# Changing a minibinder against the deacetylase BshB2

The binder covered a pocket lined with histidines and aspartates, a neighbouring hydrophobic patch and a rim of charged side chains. This surface belongs to BshB2, a bacillithiol biosynthesis deacetylase from Bacillota. All structures and outcomes described here were predicted by a model, and none was measured.

Target sequence: MKEHVLVIMPHPDDETFAVGGTIALYAQRGVPVTYVCGTRGEMGRRMGRPPFATRESLPGLREKELREACRILGITDLRFLGLWDKTVEFEDPEALAARLKAIIEEIRPSLIITYHPDYSVHPDHMALGRATVRAVAQLPPDRRPPVHTRAFGKASAVLGEPDLVVDVRPVWETKLAAIRAHRSQSALVLADDDPEAQERLRRDRTQEAYYVWKFKD

Starting binder, 68 residues: MPPSKSEVIRILQRYLDASDDPEEREEIRRMIEKLRASEDPTVSEDEIFEVLQILGLIDFLFNYFLFN

Backbone model:
Amino acid sequence: MKEHVLVIMPHPDDETFAVGGTIALYAQRGVPVTYVCGTRGEMGRRMGRPPFATRESLPGLREKELREACRILGITDLRFLGLWDKTVEFEDPEALAARLKAIIEEIRPSLIITYHPDYSVHPDHMALGRATVRAVAQLPPDRRPPVHTRAFGKASAVLGEPDLVVDVRPVWETKLAAIRAHRSQSALVLADDDPEAQERLRRDRTQEAYYVWKFKD
Amino acid sequence: MPPSKSEVIRILQRYLDASDDPEEREEIRRMIEKLRASEDPTVSEDEIFEVLQILGLIDFLFNYFLFN
Repeated sequence: MKEHVLVIMPHPDDETFAVGGTIALYAQRGVPVTYVCGTRGEMGRRMGRPPFATRESLPGLREKELREACRILGITDLRFLGLWDKTVEFEDPEALAARLKAIIEEIRPSLIITYHPDYSVHPDHMALGRATVRAVAQLPPDRRPPVHTRAFGKASAVLGEPDLVVDVRPVWETKLAAIRAHRSQSALVLADDDPEAQERLRRDRTQEAYYVWKFKD
Repeated sequence: MPPSKSEVIRILQRYLDASDDPEEREEIRRMIEKLRASEDPTVSEDEIFEVLQILGLIDFLFNYFLFN
């Protein structure tokens, strides 16, 4: 059985923050990684005086940034669902699950990584996570890849300890470079003359922890 | 760990300096003043969510502030 990791998340930069170290570790082992990105981050901020993008041009710029982040992390297959940023929660869940199921059946991944359906702070995260687990649940149980989910906030108080923890310190510089590749969004946050932000990320983002989705049937 | 108050204020100041929307600028300024008035050296999750709302609930900031 050959390995192929499928990451399904709604926005440019999710793959980097949530999964970037895990992706880099798989890519170093020669495992193909596909990223299905729900949107092109259309509602992100335009920065600067003068701004470097219009509302109309920002998605194209963010796609270029995402392709650079993919190169850095070792993602070899980038796909877009063509949904709109901040509206993924309003998609028809059956139609979205059907689209994801078709991709899953094409790729036949050995692992799917997404956001937890119930424990994230962004509605788009949870909506795409829900659609992903719905899509996998429609496969026969013996053909379901494992689904690893990233969760935020109070997840540990409700879900207990993570099922899997990946140490990403060996690839931290790769992950940081990918964060910086999302330049249109990172530049005002990770300023060169403000090292506290980078030091906090290095100190606090040494692991990527997952809850394995448990299907009820 | 939650970000320090000074980190959040520096980020807000950079967004204030970059904003060309008078209403947004006023909202950012008020938030900076609120954080400066607080004696707590850190920023609560509720305050982070308020910052996110002012800045348009953008995914990058969710990931930056809340992802551990």

Each candidate was made from the current lead, initially the starting design, and compared with it. Changes were always in the binder, and target residues are identified as such.

1. R14Y/L55F/N63S/F67L altered an arginine paired with target D194, a leucine whose backbone bonded to target R45, an asparagine bonded to target D13, D14 and Y115, and a ring against target F152. Computed binding went down sharply. The model could not place the binder reliably, so no single change could be blamed.

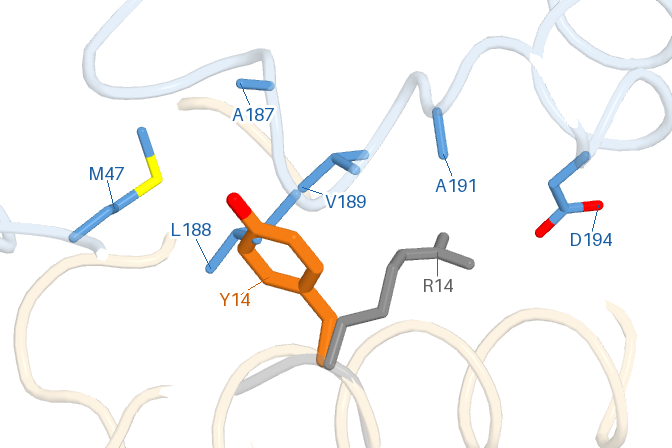
R14Y is overlaid on the earlier pose near target L188, V189 and D194, with the old side chain gray, the new one orange and target residues blue. Throughout, dashed lines are the polar contacts of just the one model drawn; only those that persist from model to model count as bonds in the text.

2. In R10M/A18G/L55I/F60E, R10 had paired with target D194 and E196, A18 and L55 had met the rim, and F60 had nestled against target D13, F17 and V189. The candidate ranked lower. It sat differently, with M10 out of contact and E60 only grazing target V189. A carboxylate probably suited this partly greasy, partly acidic site poorly.

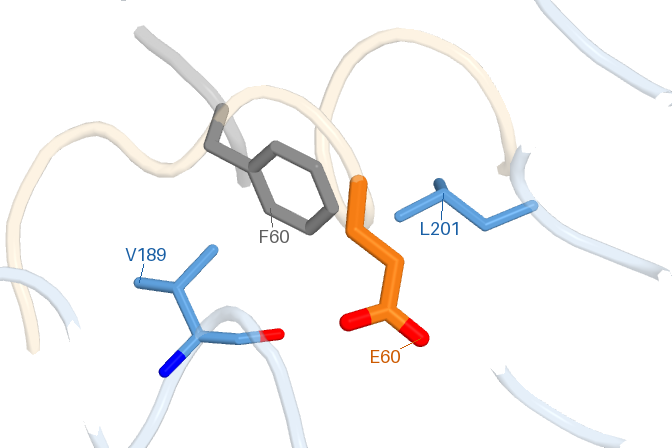
F60E is shown near target V189 and L201, with the old binder overlaid on the new pose.

3. F67L alone replaced the ring in the binder's tail that lay against target A18, R150 and F152. Computed binding went up, making this the current lead. Leucine kept those neighbours and added target F17, while binder N68 reached target F152 and G153. The smaller, branched side chain may have let the tail settle more closely.

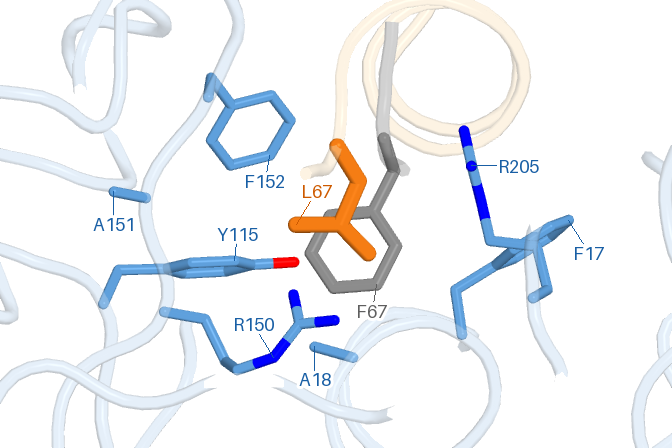
F67L is shown among target F17, A18, R150 and F152.

4. Before M1S/Q53E/D59S/F62L, M1 touched target R203, Q53 had no lasting partner, D59 bonded to target H11 and H125, and F62 rested on target V121 and H122. The result was a predicted gain, and all four changes were carried forward. S1 bonded to target D204, L62 kept the ring's partners, and S59 added a hydrogen bond to target D14. Removing a negative charge beside target D13 and D14 plausibly helped, though that change was not isolated.

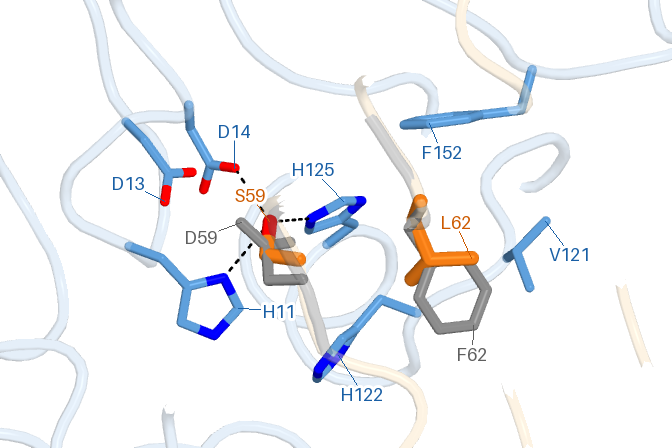
D59S and F62L are shown with target H11, D13, D14, V121, H122 and H125.

5. S4I/A18K/L57M/L67T involved S4, bonded to target E196; A18, brushing the rim; L57, whose backbone bonded to target H122; and L67, on the hydrophobic patch. This ranked far lower. I4 lost its partner, M57 loosened, and K18 met target G48 and L188. T67 gave up target F17, A18 and R150, suggesting that threonine was too small and polar there.

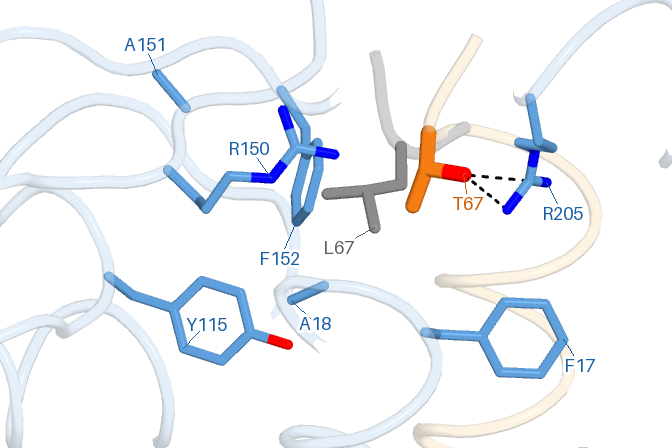
L67T is shown with target F17, A18, F152 and R205.

6. D17N/E24Q/S59D/L62Y changed residues that had grazed target R49, paired with target R45, bonded within the pocket and leaned on target V121 and H122, respectively. By the model, it was less likely to bind. N17 and Y62 kept similar contacts, but Q24 reduced a salt bridge to a hydrogen bond, and D59 returned an acid beside target D13 and D14. Either charge change could explain the loss.

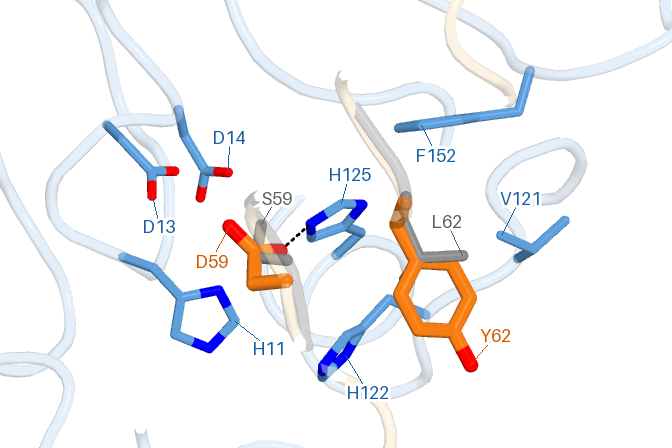
S59D and L62Y are shown near target H11, D13, D14, V121 and H122.

7. I58T shortened a side chain that rested against target R45 from the loop before helix 4. Computed binding went down. Threonine only skimmed target H122, and the backbone bond from binder G56 to target K86 disappeared. Isoleucine's bulk probably helped brace this loop against the rim.

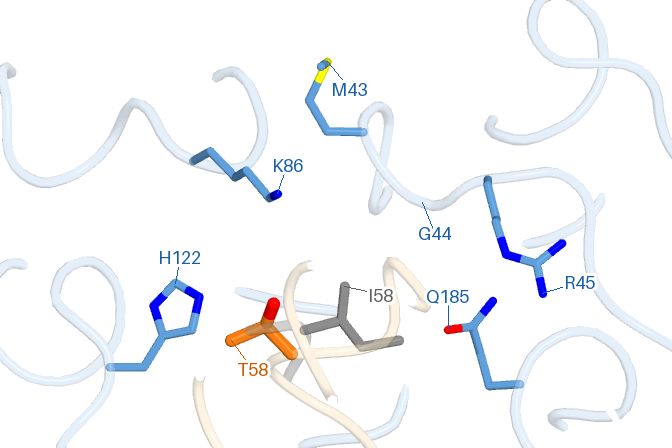
I58T is shown with target G44, R45, K86 and H122.

8. In Y15F/D20E/E24Q/F49M, Y15 had lain among target R45, M47, L188 and V189, D20 had brushed target R49, E24 had paired with target R45, and F49 had touched target V121. A predicted loss followed. F15 and Q24 largely let go of target R45, E20 had no partner, and M49 scarcely reached target V121. A looser hold on the rim was a possible cause.

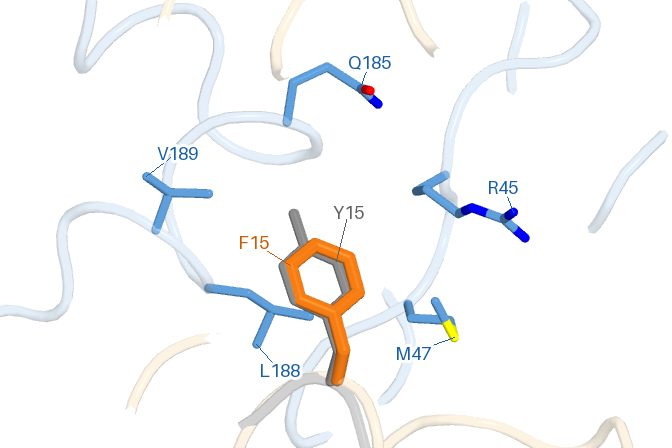
Y15F is shown among target R45, M47, L188 and V189.

9. Y64F removed the hydroxyl from a helix 4 ring seated against target F17, V189 and L201. The candidate ranked far lower. Phenylalanine kept those partners, so its own contacts did not explain the drop. Farther away, binder S1, P3 and S4 lost their contacts with target D204, R200 and E196.

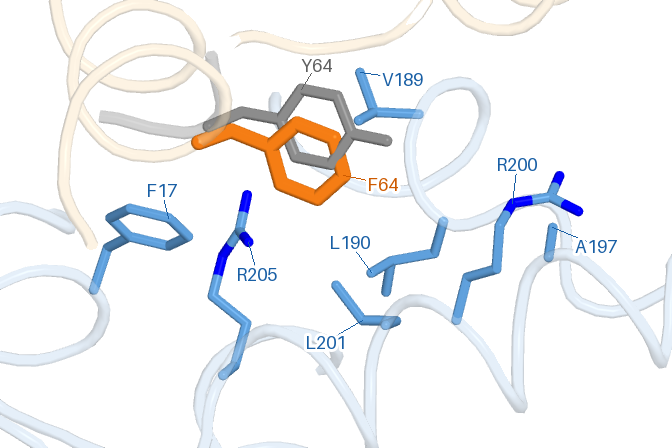
Y64F is shown with target F17, V189, R200 and L201.

10. R10Q/R14K/L61E/Y64L replaced the helix 1 arginines paired with target D194, a leucine grazing target V189, and the ring against target F17 and L201. Computed binding fell steeply, and no dependable placement emerged. Disrupted salt bridges, the missing ring or an acid beside hydrophobic surface might each have contributed.

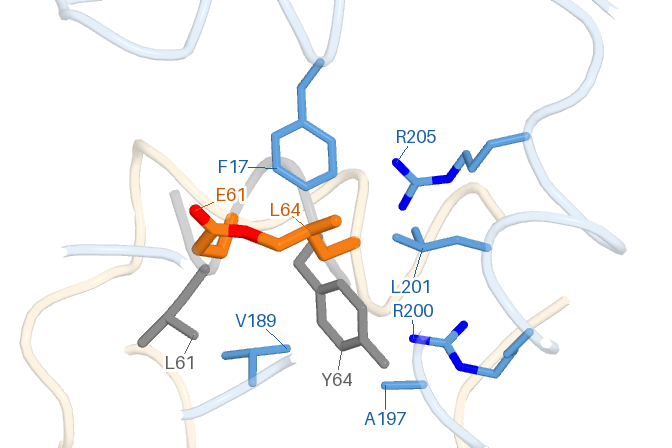
Y64L and L61E are overlaid on the earlier pose near target F17, V189 and L201.

11. Before R14Q/R25L/L57Q/L66K, R14 gripped target L188, V189 and D194, R25 lay near target R49, and the backbones of L57 and L66 bonded to target H122 and G153. The predicted loss was large. The binder shifted, bringing Q57 to target R46 and Q185, and K66 to target D204. Q14 made only glancing contact, perhaps because glutamine lacks arginine's reach and charge.

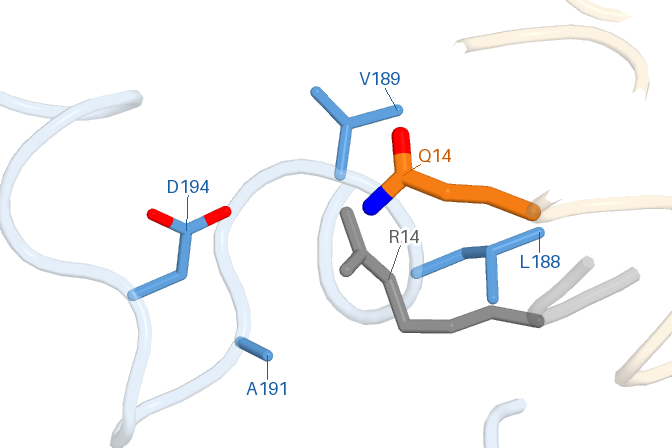
R14Q is shown with target L188, V189, A191 and D194.

12. R25K exchanged one positive side chain for another in helix 2, close to the likewise positive target R49. Computed binding was essentially unchanged, and the current lead stayed. Lysine made no lasting contact. Any relief of repulsion may have been offset by losses elsewhere, including binder S19's backbone bond to target R49.

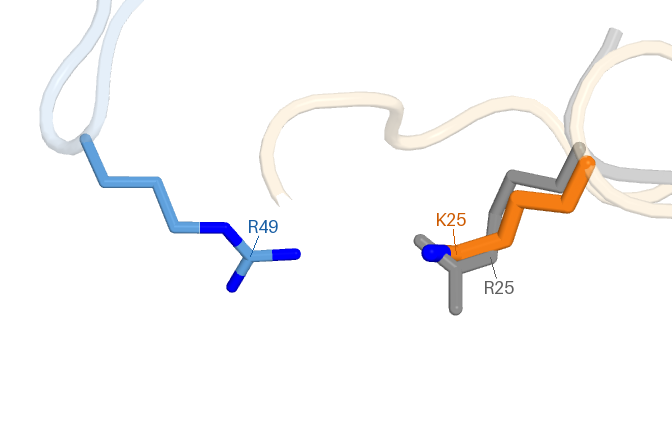
R25K is shown with target R49.

13. R10A/R25L/Y64K/L67E changed the arginine paired with target D194 and E196, the arginine near target R49, and two residues resting on target F17. The model made this far less likely to bind and found no trustworthy arrangement. Charges at 64 and 67 would probably be costly to bury, though the accompanying changes blurred the cause.

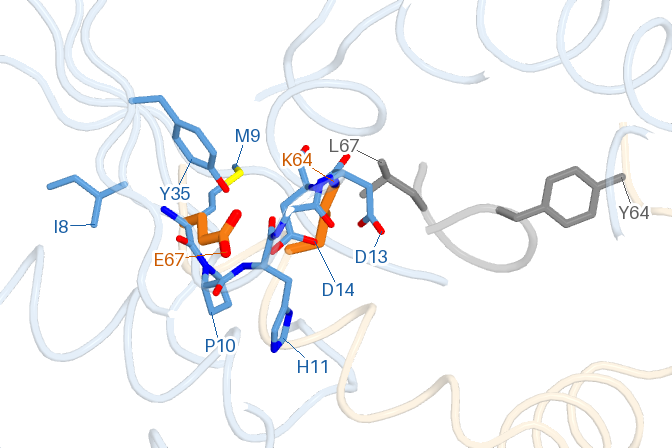
L67E and Y64K are overlaid on the earlier pose, with target H11, D13, D14 and Y35 among the residues drawn.

14. In E45Q/G56A/L57R/Y64L, E45 had touched target K154, the backbones of G56 and L57 had bonded to target K86 and H122, and Y64 had covered target F17, V189 and L201. It ranked far lower. Its placement was too uncertain to read contacts from, but restricting the loop's glycine or removing the ring could have mattered.

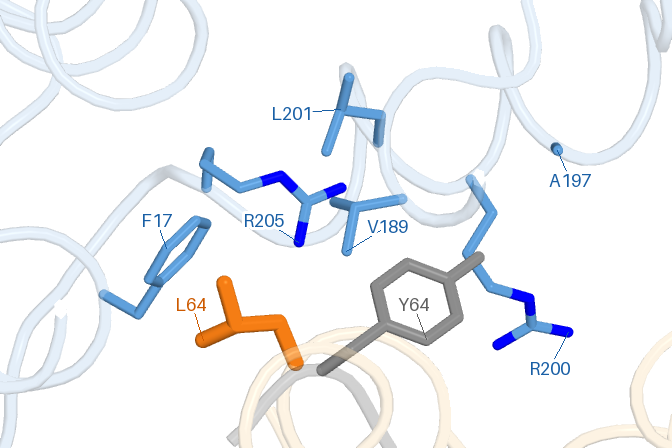
Y64L is shown with target F17, V189, L201 and R205.

15. S6N/Q13R/Y15F/Y64F changed two helix 1 residues with little or no target contact and two tyrosines that both touched target V189. Computed binding went up, and this became the current lead. N6 and R13 had no lasting partners, F15 kept its neighbours, and F64 additionally reached target L190 and A197. Broader hydrophobic contact may have helped. Yet Y64F alone had ranked far lower, and Y15F had been part of a predicted loss, so the gain apparently depended on the combination.

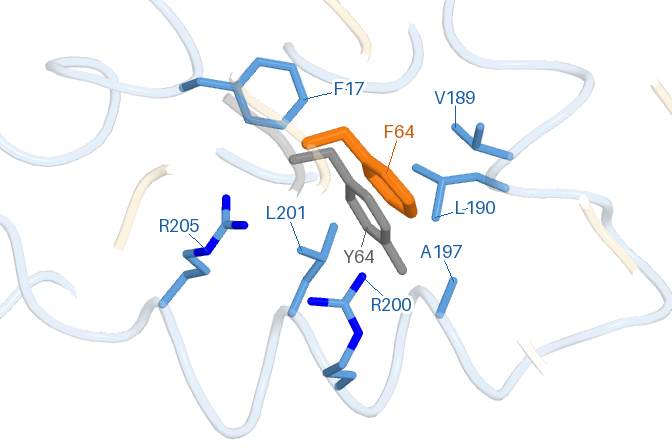
Y64F is shown among target F17, V189, L190, A197 and L201.

16. L66E put an acid at the end of helix 4, where leucine had leaned on target F152. A large predicted loss resulted. E66 instead paired with target R200, close to the acidic target D204, while binder P3 and S4 lost their contacts. The new salt bridge seemingly could not repay the lost hydrophobic contact and the rearrangement.

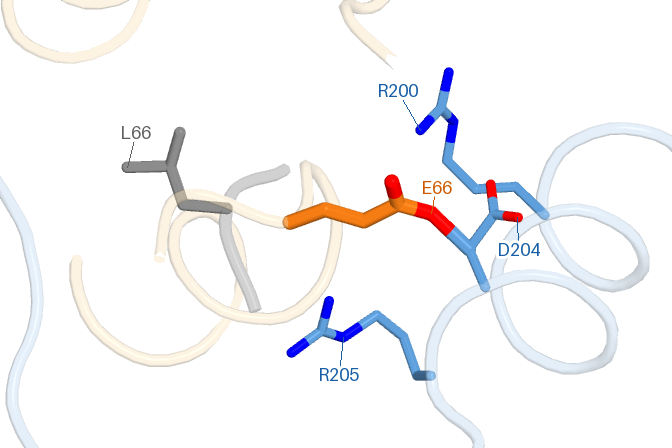
L66E is shown near target R200, D204 and R205, with the old binder overlaid on the new pose.

17. L55Q/S59H/N63K/L66W replaced leucines touching target R45 and F152, along with small polar residues bonded to target H11, D13, D14 and Y115. Computed binding went far down. Q55 bonded to target K86, H59 moved to target H122, and W66 made little contact. K63 formed salt bridges with target D13 and D14, but the larger side chains may have fitted the pocket poorly despite that favourable charge.

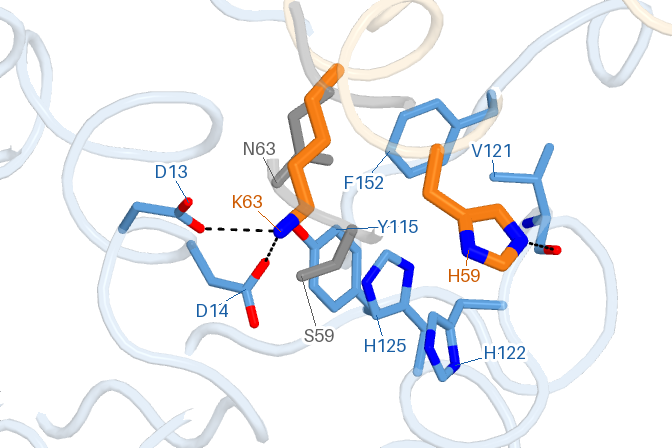
N63K and S59H are shown with target D13, D14, Y115 and H122.

Candidate 15 was the best design overall and ranked far higher than the start, with a confidently predicted interface. It carried M1S/S6N/Q13R/Y15F/Q53E/D59S/F62L/Y64F/F67L.

Final sequence: SPPSKNEVIRILRRFLDASDDPEEREEIRRMIEKLRASEDPTVSEDEIFEVLEILGLISFLLNFFLLN

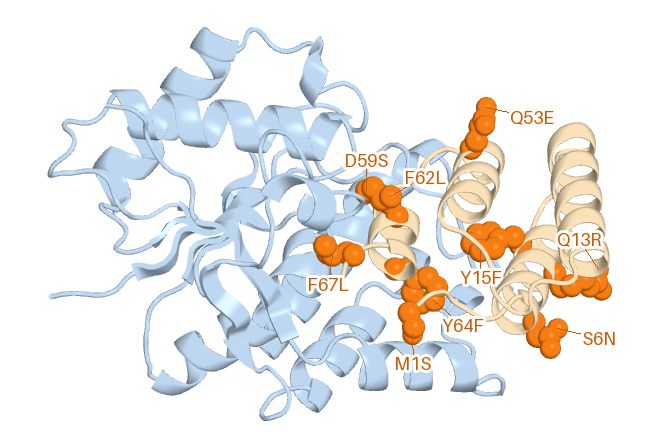
The final complex is shown with the target pale blue, the binder pale orange and side chains that differ from the start as orange spheres.

The predictions favored a binder whose helix 4 and tail combined small polar side chains with hydrophobic ones. Neutral S59 and N63 bonded within the target's acidic pocket, while F60, F64 and L67 gathered around target F17, and L62 and L66 met target F152. Single changes supported leucine over phenylalanine at 67, leucine over glutamate at 66, and isoleucine over threonine at 58. Every lead kept an aromatic ring at 64, although the preferred ring depended on other positions.

At the rim, the predictions favored binder R10 and R14 facing target D194, and binder E24 facing target R45, though this evidence came from grouped changes. With the same caution, they argued against an acid at 59, bulky residues at 59 and 63, and charges at 60, 64 or 67. They also argued against trading the hydrophobic contact at 66 for a salt bridge.